# A nanobody against the lambda side tail fibre

The target is side tail fibre repeat 2 of bacteriophage lambda Stf.

Target sequence: MSATYEPIATTTASGSANSITFSSISSAYTDLVLIANGQVATAANMYLQFGNGSIDTGSNYSDTRLIAEGVGSPSSSRASSATYIRLDGYAFWRTSYSAMNIIQIQNYSNTTTNKTALIRSGNGSGGVDAIVGLWRSTSAINTIKFGTIGGANISSGSTFTLYGIKAE

Starting nanobody, numbered sequentially like the target: EVQLVESGGGLVQPGGSLRLSCAASGRSVSRYDIGWFRQAPGQEREFVALIFGDTGLTDYSDSAKGRFTISRDNAKNTVYLQMNSLKPEDTGVYFCAALELSGLEFQYWGQGTQVTVSS

All structures here are computed, and each edit's effect is inferred from those models rather than measured.

## CDR2, CDR3 and the target's loops

As a variant of the starting design, D59N+S102V is a weaker predicted binder. Binder D59, in CDR2, rests against target A43 and forms a salt bridge with target R94, while S102, in CDR3, only grazes target T83 and Y84. The variant cannot be placed reliably, but losing the charge opposite the arginine is a plausible cost.

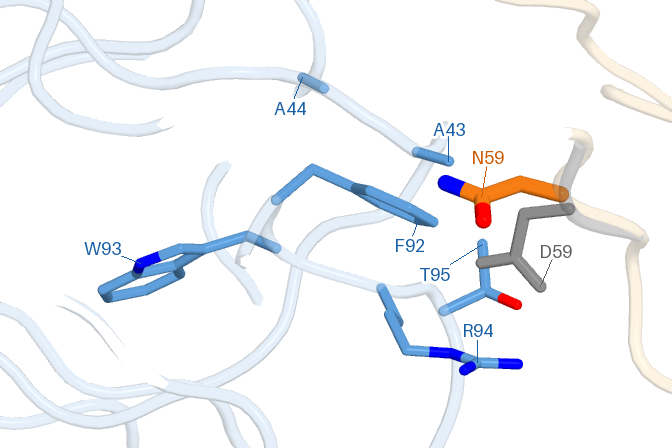
D59N laid onto the earlier pose near target A43, F92 and R94, with the old side chain gray, the new one orange and target residues blue. The close-ups each come from a single predicted structure, whose polar contacts are dashed; the text follows the consensus of the predictions, so the two can differ.

Predicted binding strength for L57P+F106M is far lower than for the start, which remains the working design. Binder L57 lies against target Y90 and F92, and F106 against target G150. No dependable pose emerges. Proline may distort CDR2, or methionine may be a poor substitute for a flat ring.

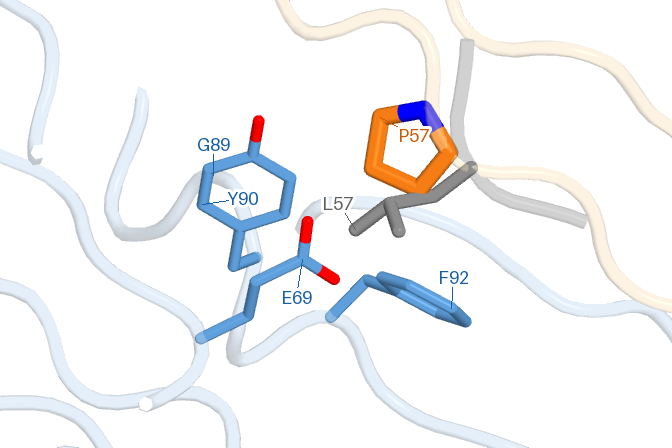
L57P with target G89, Y90 and F92.

With the working design as the baseline, D54E+L57A raises predicted affinity and takes its place. In CDR2, D54 hardly reaches target R65 and R86. Glutamate, one methylene longer, forms a salt bridge with target R65 and a hydrogen bond to target S77. Binder A57 gives up target Y90 but keeps F92. The extra reach is the likelier source of the gain, though the edits arrive together.

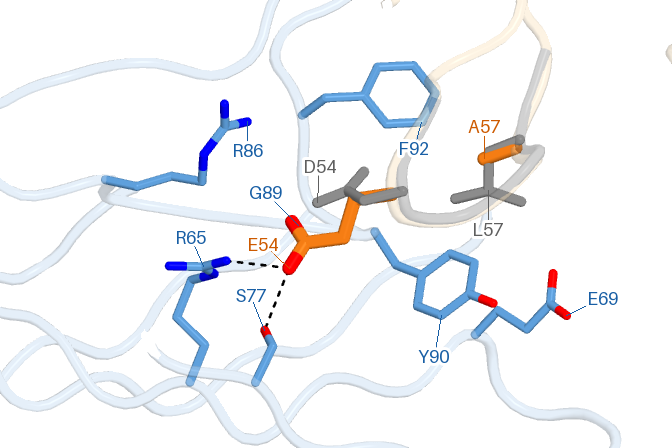
D54E+L57A with target R65, S77, Y90 and F92.

A57M+G103F is predicted to bind about as well as the working design, and is not kept. Methionine regains target Y90. In CDR3, however, F103 only brushes target Y84 and I149, losing glycine's backbone hydrogen bond to Y84, and binder L101 loses its backbone bond to target R86. Gains and losses may cancel.

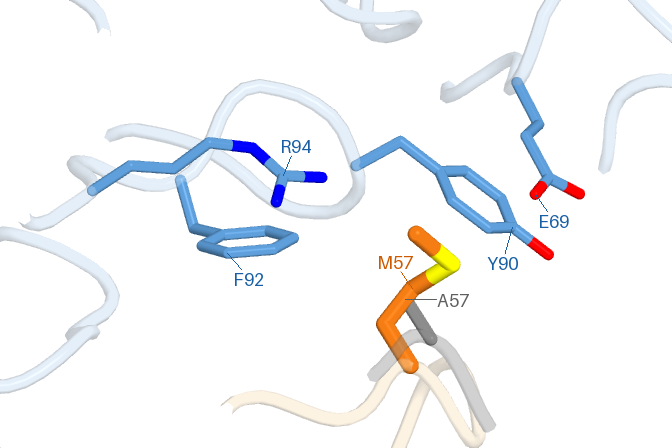
A57M with target Y90, F92 and R94.

Modelled binding for D59L+L104I seems weaker than for the working design. In CDR3, I104 preserves leucine's contacts with target Y47 and Y84 and its backbone bond to target G150. Binder L59 trades the R94 salt bridge for target Y90 and F92, and the pose shifts. Binder D62 picks up target R94 and D33 pairs with target R86, but F52 leaves target A43, A44 and F92. The new salt bridges apparently do not compensate.

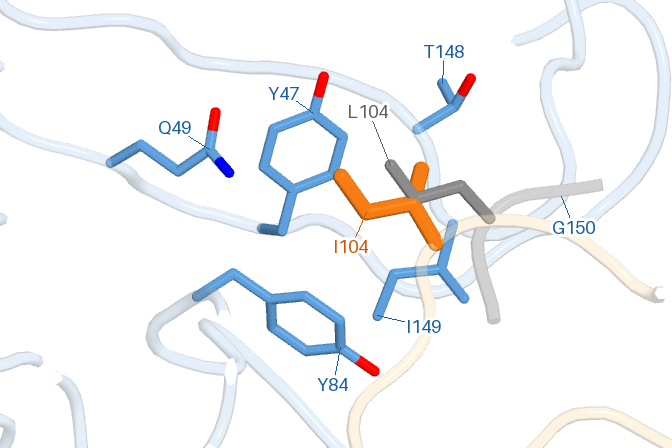
L104I with target Y47, Y84 and G150.

## Binder position 52 and the target's A43–N45 loop

Against the working design, F52W+D59W sharply lowers predicted affinity. Binder F52, in CDR2, normally nestles against target A43, A44, N45 and F92. The candidate has no trustworthy pose, but two indoles could crowd this patch, and the acid facing target R94 is gone again.

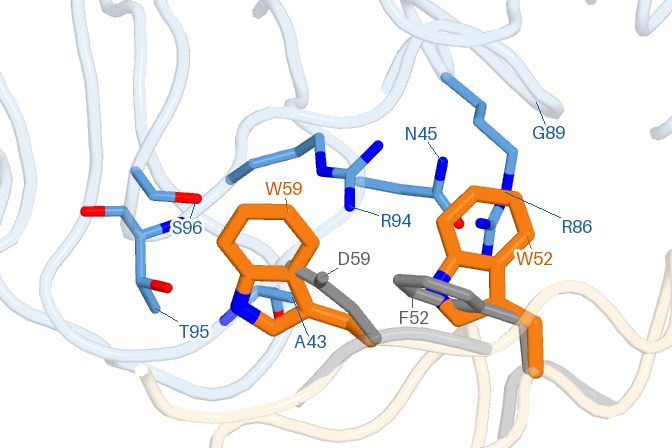
F52W+D59W laid onto the earlier pose near target A43, N45 and R94.

L50Y+F52M is a weaker predicted binder than the working design. Binder L50 scarcely meets target A43, whereas tyrosine covers A43 and F92 and hydrogen bonds to N45. M52 touches target N45 and G89, and binder T55 loses G89. Despite further new contacts, including binder F37 with target T42, the rearrangement seems a poor exchange for phenylalanine's fit.

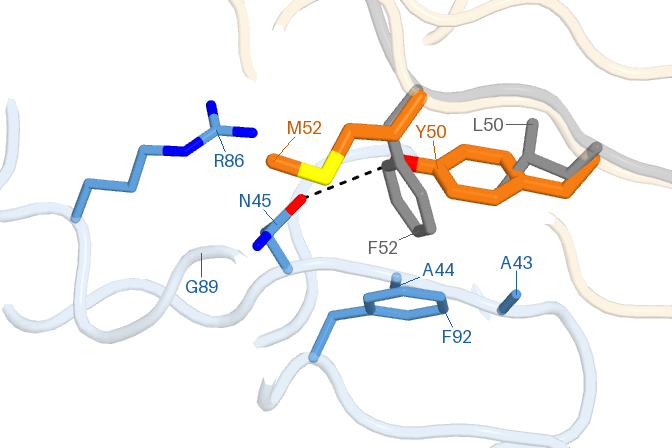
L50Y+F52M with target A43, N45, G89 and F92.

Computed binding strength for F52E+F106Y falls far below the working design's. The ring at 106, now only skimming target G150, gains a hydroxyl, while the ring at 52 gives way to a charge. The model finds no convincing pose. A carboxylate would probably be ill suited to the target's alanines and F92.

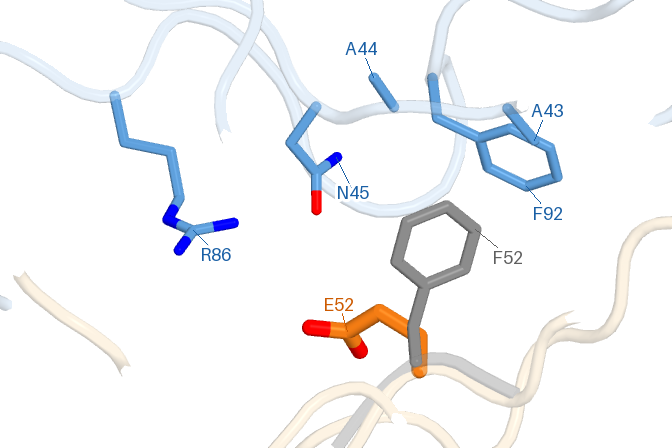
F52E laid onto the earlier pose near target A43, A44, N45 and F92.

## CDR3 and the target's I149–G151 loop

Relative to the working design, S28P+F106W raises predicted affinity, and both edits are carried forward. Binder position 28, in CDR1, makes no lasting target contact before or after. W106 lies against target G150 and hydrogen bonds to its backbone. Glycine leaves the main chain exposed, which suits a broad ring bearing an NH donor. That likely explains the gain, although proline could contribute indirectly.

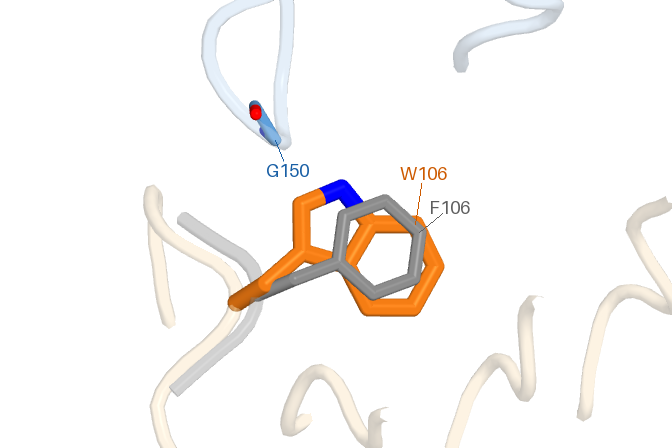
F106W with target G150.

L101I+L104D is predicted to be a much weaker binder than the new working design. Binder I101 keeps the backbone bond to target Y84 but loses the one to R86. D104 holds target G150 and adds G151 through the backbone, yet abandons leucine's contacts with target Y47, Y84 and I149. Binder W106 also loses its hydrogen bond. An extra backbone bond seems little use without the nonpolar cover.

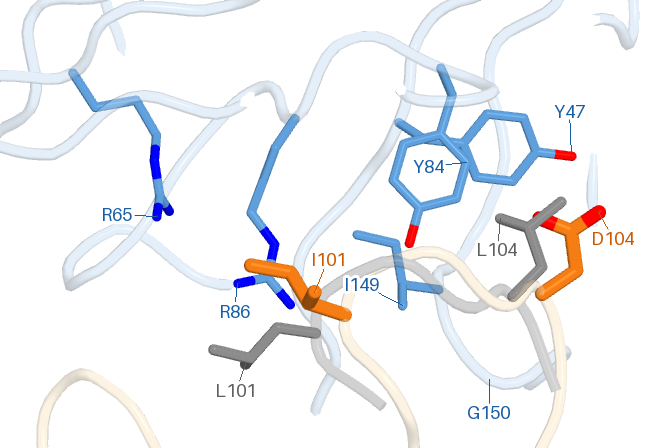
L101I+L104D with target Y47, Y84, R86, I149 and G150.

Predicted binding for L99V+S102W seems weaker than for the working design. Binder L99, in CDR3, leans on target I149 and G150, which the shorter valine hardly reaches. W102 finds target A79 and A82 and makes a backbone bond to T83, but this new surface may be worth less than the contact surrendered.

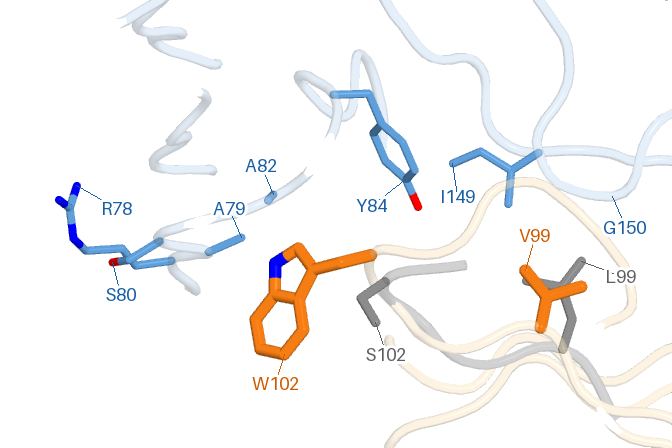
L99V+S102W with target A79, A82, I149 and G150.

Measured against the working design only in the model, F52W+W106D greatly lowers affinity. No reliable pose is found. The edits enlarge the ring facing target A43–N45 and remove the indole at target G150, so either end of the interface could be responsible.

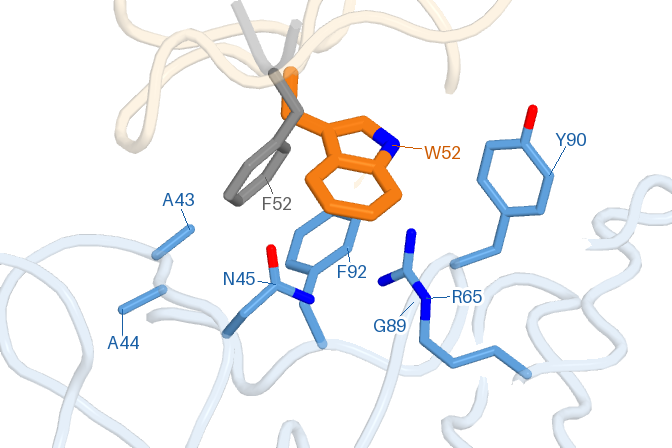
F52W with target A43, A44, N45 and F92.

D59W+E105P is a far weaker predicted binder than the working design, and its placement is uncertain. Tryptophan removes the partner of target R94. Binder E105 only grazes target G150, but proline could strain CDR3 right between L104 and W106, which both bond to that glycine.

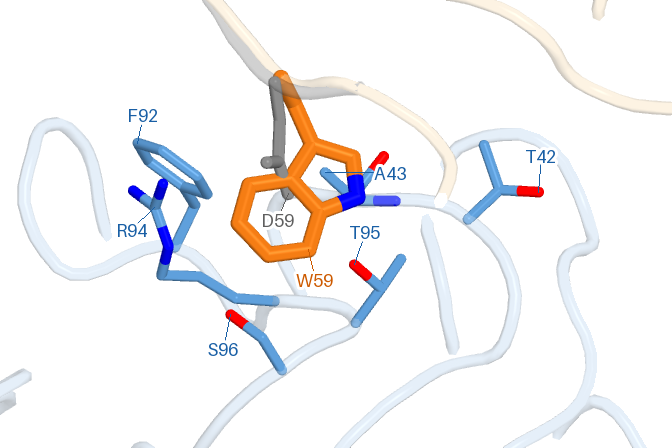
D59W laid onto the earlier pose near target A43, F92 and R94.

Expected binding strength for L99P+S102T is much lower than for the working design. With no credible pose, the cause is open. Threonine is a modest change at a binder position marginal to target T83 and Y84, so I suspect the proline, which removes leucine's reach toward target I149 and constrains the base of CDR3.

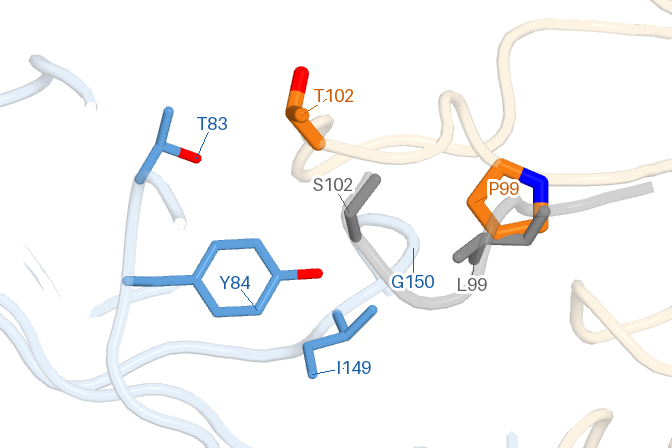
L99P+S102T with target T83, Y84, I149 and G150.

## The periphery and the two contact loops

Taking the working design as the baseline, S30T+Q107D raises predicted affinity and replaces it. Neither binder position, 30 in CDR1 or 107 in CDR3, touches the target consistently before or after. The contacts do not explain this gain.

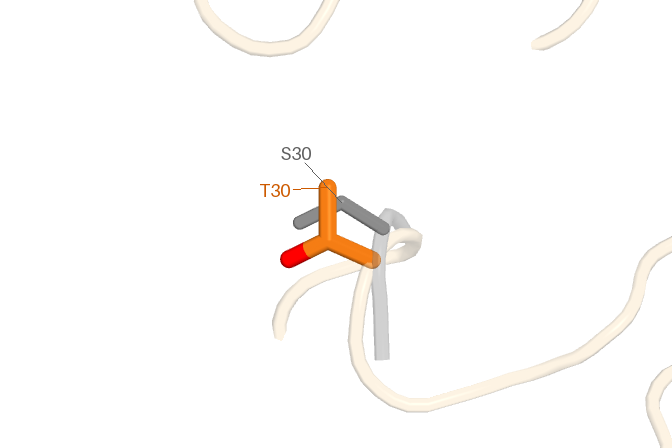
S30T, with no target residue close enough to draw.

As a variant of that design, E54K+L99I is a weaker predicted binder. Binder E54 pairs with target R65, rests on I67 and hydrogen bonds to S77, whereas lysine keeps only a faint touch on S77. Binder I99 still meets target I149, so the likelier cost is a positive charge placed beside an arginine.

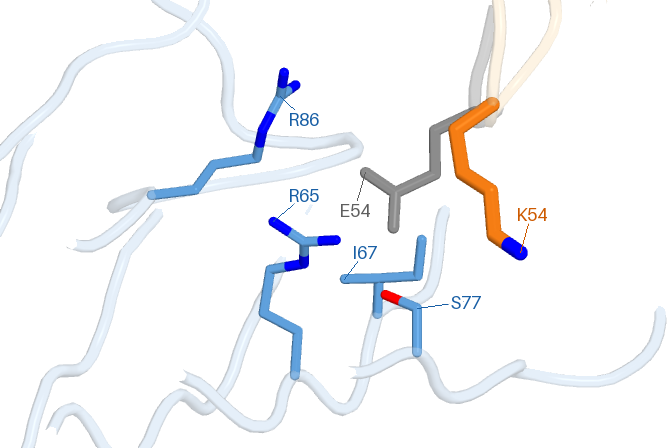
E54K with target R65, I67, S77 and R86.

Modelled binding for L99F+L104Y is far weaker than for the working design, and no pose is dependable. Both binder leucines contact target I149, and L104 also sits against target Y47 and Y84. Aromatic rings may be too bulky here, perhaps disrupting the backbone bond to target G150.

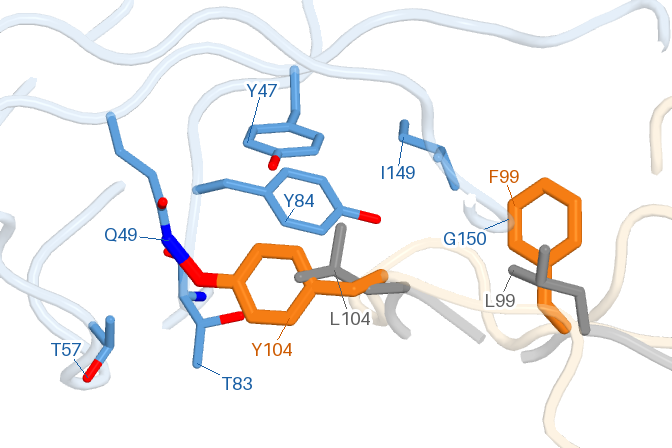
L99F+L104Y with target Y47, Y84, I149 and G150.

## What the target wants

The best design carries S28P+S30T+D54E+L57A+F106W+Q107D. It is predicted to bind far better than the start, with a moderately confident interface.

Final sequence: EVQLVESGGGLVQPGGSLRLSCAASGRPVTRYDIGWFRQAPGQEREFVALIFGETGATDYSDSAKGRFTISRDNAKNTVYLQMNSLKPEDTGVYFCAALELSGLEWDYWGQGTQVTVSS

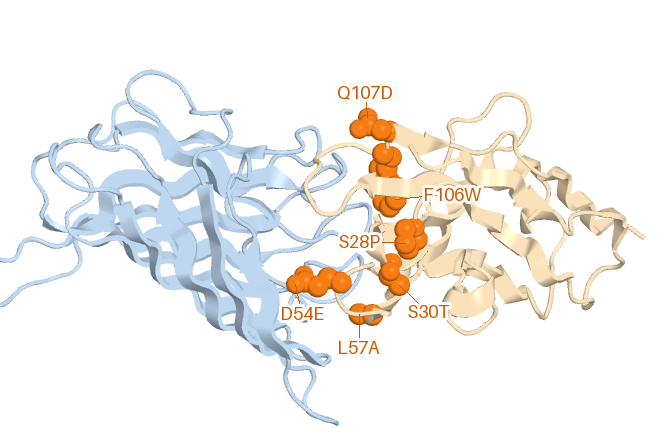
The final complex, with the target pale blue, the binder pale orange and side chains that differ from the start as orange spheres.

Every candidate changes two residues, so single-position preferences are inferences. In CDR2, the predictions favor phenylalanine at 52 against target A43–N45 and F92, flanked by acids: glutamate at 54 for target R65 and S77, and aspartate at 59 for target R94. Binder position 57 appears to accept alanine, leucine or methionine beside target F92.

In CDR3, they favor leucines at 99 and 104 to cover target I149, Y47 and Y84, and tryptophan at 106 against target G150. Backbone hydrogen bonds from binder L101, G103 and L104 to target Y84, R86 and G150 complete the interface.

The predictions argue against replacing F52, neutralizing or reversing either acid, swapping those leucines for shorter, charged or aromatic residues, and putting proline at binder positions 57, 99 or 105. New contacts elsewhere tend not to repay the loss of these central ones.